Side-chain changes in a nanobody against a Cytophagales ferredoxin

The target was a ferredoxin from Cytophagales, or possibly one domain of it: MPKIIIENLYHKEISSKGTDRKVIEIIHDNNVDWMHACGKKGRCTTCMMIVTAGMENLSEPTDRELYFRNLGKLKPHQRLTCQTQLKEGEIHIRVNDAYKLPHMDYGE

The starting binder was this nanobody, numbered sequentially along its chain: EVQLVESGGGLVQPGGSLTLSCAASGFGFLILYQAWYRQAPGKKRELVAGIYSYGTLYYMDSVKGRFTISRDNAKNSVYLQMNSLRAEDTAVYYCATMILYLDGGSDLRDHLWGQGTLVTVSS

Here is the predicted structure of the unmutated complex.
Amino acid sequence: MPKIIIENLYHKEISSKGTDRKVIEIIHDNNVDWMHACGKKGRCTTCMMIVTAGMENLSEPTDRELYFRNLGKLKPHQRLTCQTQLKEGEIHIRVNDAYKLPHMDYGE
Amino acid sequence: EVQLVESGGGLVQPGGSLTLSCAASGFGFLILYQAWYRQAPGKKRELVAGIYSYGTLYYMDSVKGRFTISRDNAKNSVYLQMNSLRAEDTAVYYCATMILYLDGGSDLRDHLWGQGTLVTVSS
């Protein structure tokens, strides 16, 4: 069962219902709020996650991610949760400070 | 460049209603969320209600069922409908808007605050 550890949300562990699911959907299925200003369409970078471990368990970057990377808006360890699938295994991620939500309490 | 215009405060009796409004003007930005905060004398500013760009709403516990936040996307305006007002709702209410500038930089965000509007609930 694929897992996500959100480090700067008190190391919250969330589980996927299956393989090859988009990360934003896993996050929302576990009742965790996550910024997605463009509606999960890959037209902005506000849904990004910082991947600290397990990048090999994620799908290849999409054309939308590469577009933002070429513009310098997405660093190599930053992936768009609306574009990225967790194939299997486990990842460790962080919420980017710029996109933290005001109603939530983050551990860092 | 981006400006917030607040209105709607005033004096009201307990049990009464008020509508606060806040309009964001300008272009070249995304609104990540819009929110209302309040601050009573001698107390810390607290988040009252918020609305995220994707439609999710937040309310502090003490106002749930009494206050309603809404947005008019055509006007970039957020509203706070306050019903069943109580003396403890007396405070200066501030509109806050988090924006992300659409230029080439990925880190340019800004918290915009209104000047505040006083709501007084008194019999």

Every structure and binding effect here was predicted by a model, and none was measured.

Mutant 1. The changes were Y54S and D103A. In the starting binder, our baseline, Tyr54 in CDR2 lay against target Met35 and His36, while Asp103 in CDR3 had no consistent partner. The mutant came out behind in the prediction. It could not be placed reliably on the target, perhaps because serine offered much less packing surface.

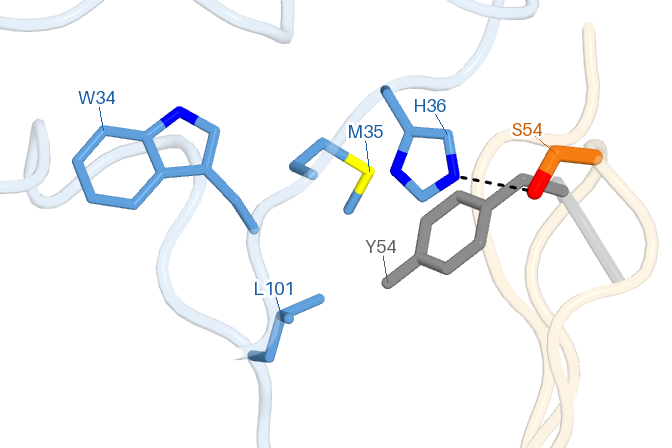
Y54S near target Met35 and His36, with the old side chain gray, the new one orange and target residues blue. Throughout, dashed lines are the polar contacts of just the one model drawn; a bond that most other predictions lack is treated as absent in the text.

Mutant 2. Next came Y33K and S106R. Binder Tyr33 in CDR1 had rested on target Pro102, and Ser106 in CDR3 had made a backbone hydrogen bond to target Tyr99. Predicted affinity decreased, and no dependable pose emerged. Aromatic rings pack well on proline, so lysine may have been a poor substitute.

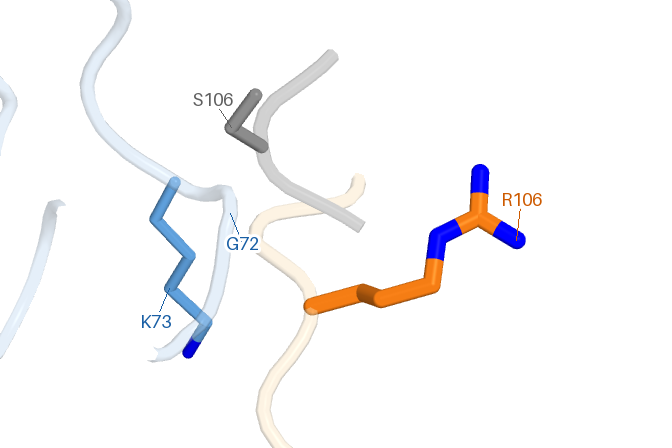
S106R near target Gly72 and Lys73, with the mutant laid onto the earlier pose.

Mutant 3. L32F and Y54R altered two binder residues that shared target Met35: Leu32 in CDR1 also touched target Tyr99, and Tyr54 touched target His36. This pair was predicted to bind worse. Its placement was uncertain, leaving open whether the added bulk or the charge was responsible.

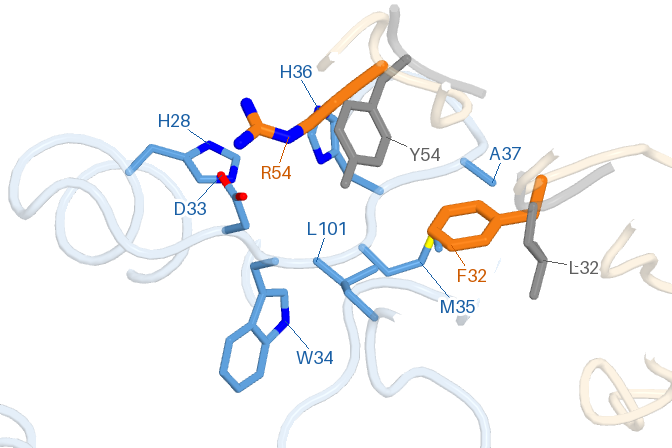
L32F and Y54R, overlaid on the earlier pose, near target Trp34, Met35 and His36.

Mutant 4. Y54Q replaced the ring lying on target Met35 and His36, while G104Q replaced a CDR3 glycine that grazed target Lys73. The prediction put the mutant behind, without a trustworthy pose. Glycine permits unusual backbone turns, so replacing it may have strained the loop.

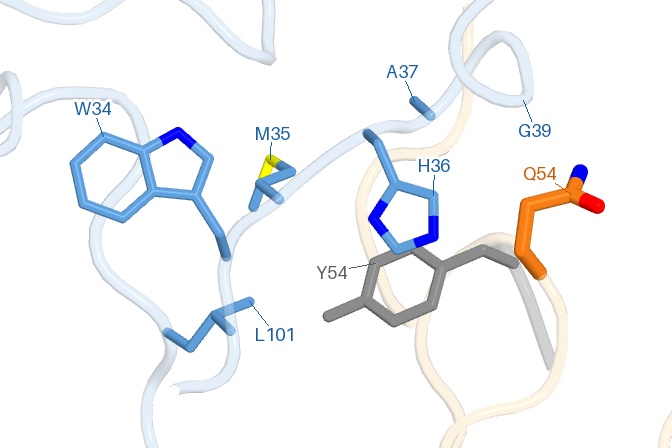
Y54Q beside target Met35, His36, Ala37 and Gly39.

Mutant 5. S53N came with S106D. Binder Ser53 in CDR2 had sat against target Ala37, and Ser106 had bonded through its backbone to target Tyr99. The result was a decrease in predicted affinity. With no reliable arrangement of the complex, contacts could not explain it.

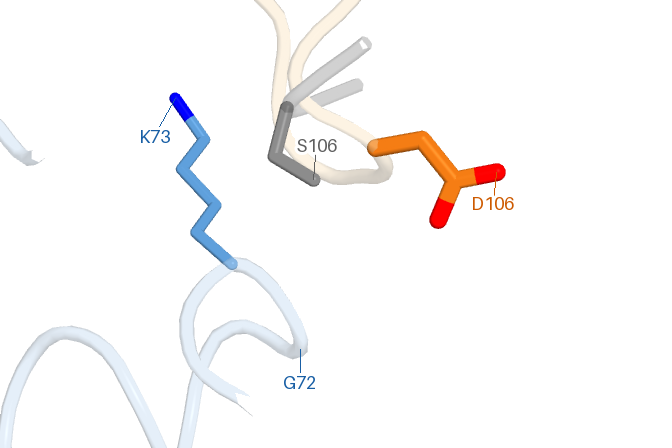
S106D near target Gly72 and Lys73.

Mutant 6. S53I and Y58Q both fell in CDR2, where Ser53 met target Ala37 and Tyr58 leaned on target His103. The mutant was predicted to bind worse, so the starting design remained the baseline. The pose was unresolved, making lost ring packing on the histidine only a possible cause.

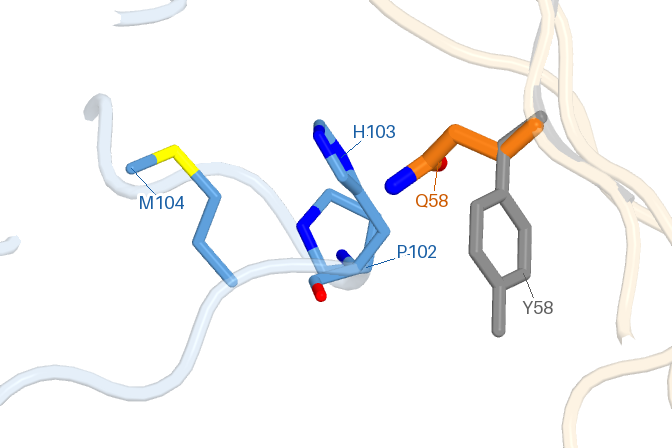
Y58Q, superimposed on the earlier pose, near target Pro102, His103 and Met104.

Mutant 7. Here Y54Q was paired with R109I. Binder Tyr54 had covered target Met35 and His36, while Arg109 in CDR3 had touched target Ala98 and hydrogen-bonded to its backbone. Predicted affinity increased greatly, and this became the baseline. Gln54 bonded to the backbone of target Ala37 and touched Gly39, and Ile109 packed against target Tyr99. Binder Tyr33 gained contact with target Leu101 and His103, including a hydrogen bond to the histidine, while binder Tyr52 lost its own bond there and its contact with target Pro102. Since Y54Q had also appeared in mutant 4, nonpolar packing at position 109 plausibly helped, though neither change was tested alone.

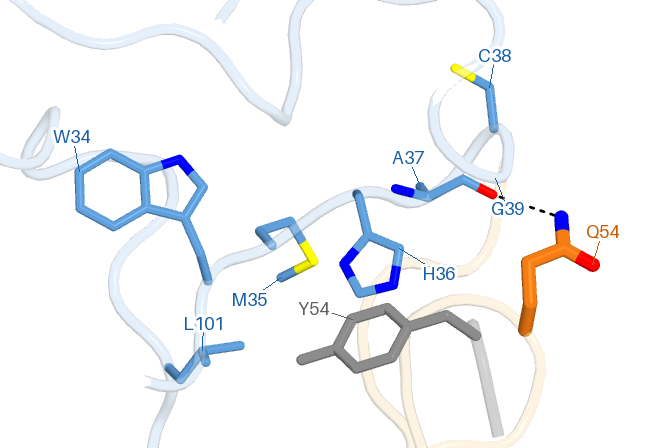
Y54Q beside the target stretch from Trp34 to Gly39.

Mutant 8. Y52T and S53N changed neighbours in CDR2. In the new baseline, Tyr52 hydrogen-bonded to target Asp33 and lay against Asp33, Leu101 and His103; Ser53 touched target His36 and bonded to its backbone. The mutant came out behind in the prediction. Thr52 kept only target Leu101, and Asn53 merely brushed target His36 and Ala37. Although binder Gln54 picked up target His36, threonine was probably too short to do tyrosine's work.

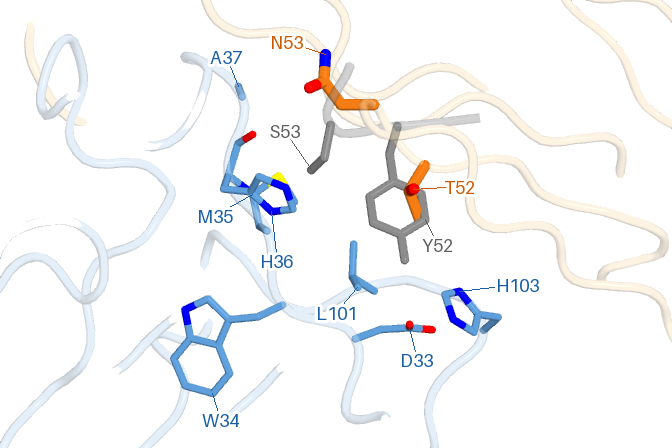
Y52T and S53N near target Asp33, His36, Leu101 and His103.

Mutant 9. Y52F and S53R changed the same two residues, the hydrogen-bond partners of target Asp33 and His36. Predicted affinity decreased sharply. Phe52 preserved the ring's packing but lost the bond to target Asp33, Arg53 bonded to the backbone of target Ala37 instead, and binder Leu32 left target Tyr99. The missing hydroxyl may have mattered, as may arginine's bulk.

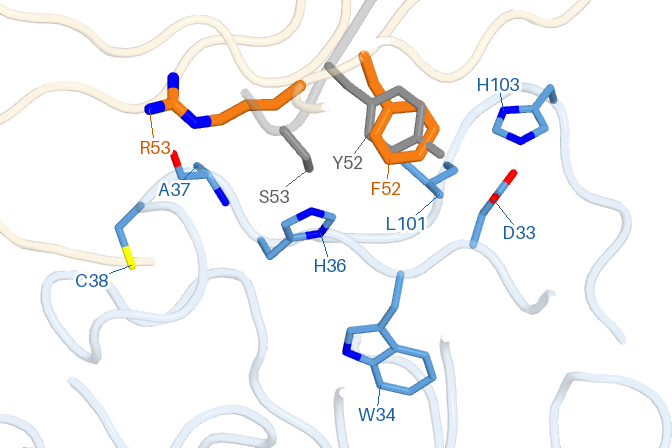
Y52F and S53R near target Asp33, His36, Ala37 and His103.

Mutant 10. S53N was combined with I109P. Binder Ser53 had held the backbone of target His36, and Ile109 had rested on target Tyr99. This mutant was predicted to bind better, and both changes entered the baseline. Asn53 hydrogen-bonded to the backbones of target Trp34 and His36 and to the His36 side chain, while packing on Met35 and His36. Pro109 touched both target Ala98 and Tyr99. Elsewhere, binder Leu30 and Leu32 reached target Cys44 and Thr46, respectively, and binder Tyr52 regained its bond to target His103. An amide can both donate and accept hydrogen bonds, and proline may have steadied CDR3. Given mutants 5 and 8, any benefit from Asn53 apparently depended on its surroundings.

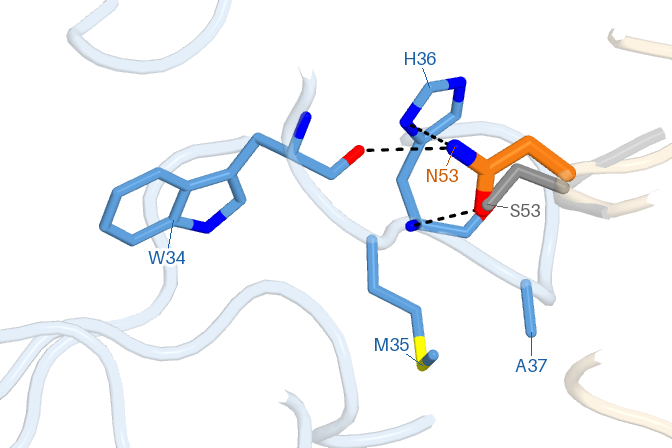
S53N beside target Trp34, Met35, His36 and Ala37.

Mutant 11. Q54Y restored the starting tyrosine, alongside D107E in CDR3. Binder Gln54 had bonded to the backbone of target Ala37; Asp107 had formed a salt bridge with target Lys73 and a backbone hydrogen bond to target Tyr99. The prediction placed this pair far behind. Tyr54 returned to target Met35 and His36 without glutamine's bond, and Glu107 kept its other contacts but lost the salt bridge. Keeping the charge was seemingly not enough when the reach differed, though either change could have caused the drop.

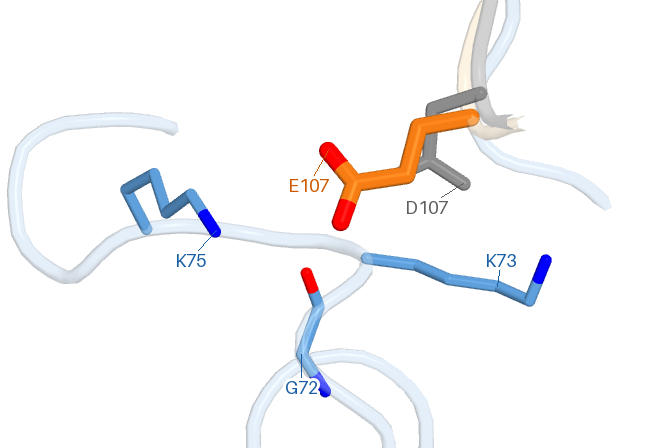
D107E near target Gly72, Lys73 and Lys75.

Mutant 12. Y33I and P109V followed. Binder Tyr33 had spanned target Leu101, Pro102 and His103, hydrogen-bonding to the last, and Pro109 had covered target Ala98 and Tyr99. The mutant was predicted to bind much worse. Ile33 touched target Met35, Leu101 and Pro102 but missed His103, while Val109 retained only target Tyr99. Nonpolar contact alone apparently could not replace the fit of the two rings.

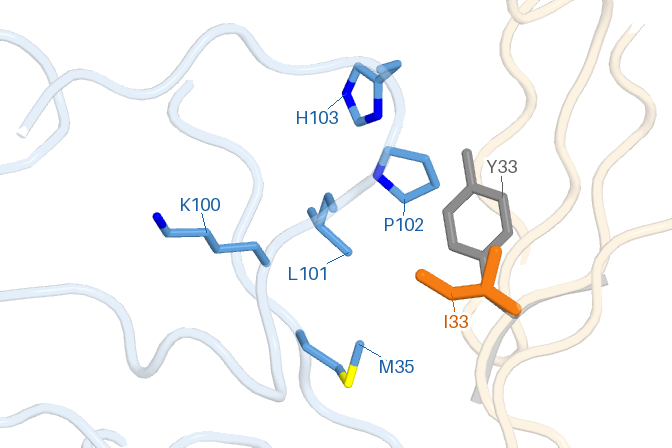
Y33I near target Met35, Leu101, Pro102 and His103.

Mutant 13. Q54K and Y58Q replaced the glutamine bonded to target Ala37 and the tyrosine resting on target His103. A large decrease in predicted affinity followed, with no credible pose to explain it. Both mutants carrying Y58Q had fallen behind, suggesting a role for that ring without isolating it.

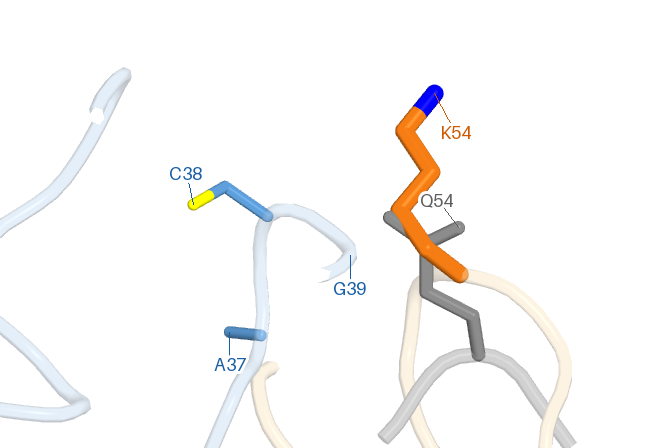
Q54K beside target Ala37, Cys38 and Gly39.

Mutant 14. Y52T was joined by T56S, also in CDR2. Binder Tyr52 had hydrogen-bonded to target Asp33 and His103 and packed against Leu101 and His103; binder Thr56 had no lasting contact. This mutant came out far behind in the prediction. Thr52 only skimmed target Leu101 and His103, and Ser56 bonded to target Asp33. That replacement bond probably could not make up for losing the ring.

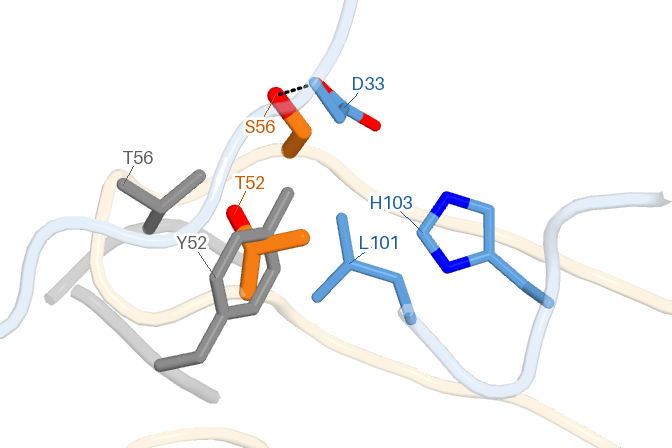
Y52T and T56S near target Asp33, Leu101 and His103.

Mutant 15. I31W and Y33F lay in CDR1, where Ile31 grazed target Ala37 and Tyr33 lined target Leu101 to His103, bonding to the histidine. Predicted affinity decreased steeply. Trp31 found no stable partner, and Phe33 kept only target Pro102. As in mutant 12, the loss suggested that tyrosine's hydroxyl had anchored the ring, although the bulky tryptophan may have contributed.

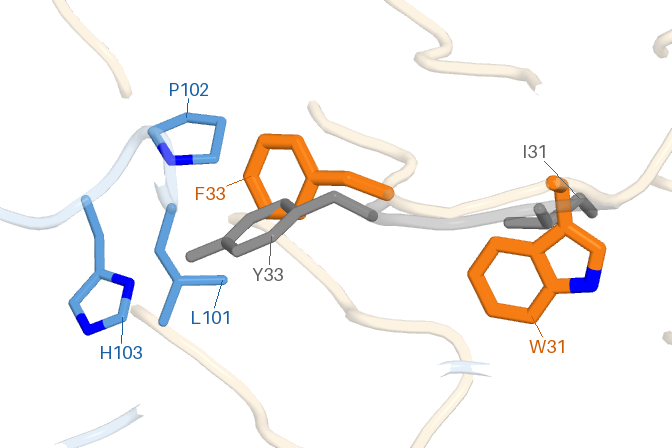
Y33F and I31W with target Leu101, Pro102 and His103.

Mutant 16. I31N and G104S changed two binder residues in only glancing contact, Ile31 with target Ala37 and Gly104 with target Lys73. The pair was predicted to bind far worse. Asn31 settled against target Ala37 and Ser104 brushed target Leu71, but binder Leu30 lost target Ala37 and Cys44, and binder Leu32 lost target Tyr99. The original residues may have helped by shaping their loops.

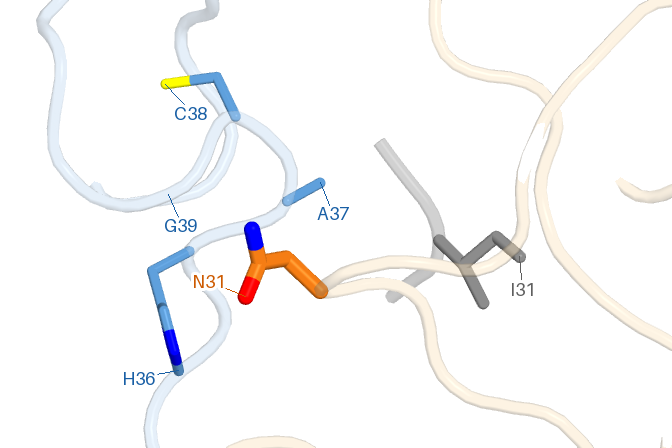
I31N near target His36, Ala37, Cys38 and Gly39, with the old binder laid onto the new pose.

The best design overall was mutant 10, which carried S53N, Y54Q and R109P relative to the start. It was predicted to bind far better than the start, with a confidently modelled interface.

Its sequence was: EVQLVESGGGLVQPGGSLTLSCAASGFGFLILYQAWYRQAPGKKRELVAGIYNQGTLYYMDSVKGRFTISRDNAKNSVYLQMNSLRAEDTAVYYCATMILYLDGGSDLPDHLWGQGTLVTVSS

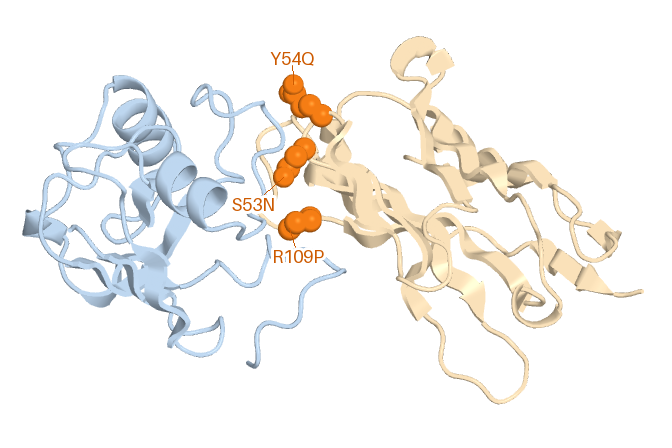
The final complex, with the target pale blue, the binder pale orange and side chains differing from the start as orange spheres.

So what did this target want from a binder? Along the target loop from Asp33 to Ala37, the predictions favored amides able to bond to the backbone, binder Asn53 and Gln54, with nonpolar support from binder Leu30, Leu32 and Met98. Around target Leu101 to His103, they favored tyrosines at binder positions 33 and 52, each supplying a ring and a hydroxyl, backed by binder Tyr58 and Leu47. In CDR3, they favored Asp107 opposite target Lys73 and a nonpolar residue at 109 against target Tyr99, with proline also reaching target Ala98.

The predictions argued against replacing those three tyrosines, putting positive charges at binder positions 33, 53 or 54, lengthening Asp107, or disturbing Ile31 and Gly104. Because every mutant carried two changes, each of these preferences remained an inference from pairs.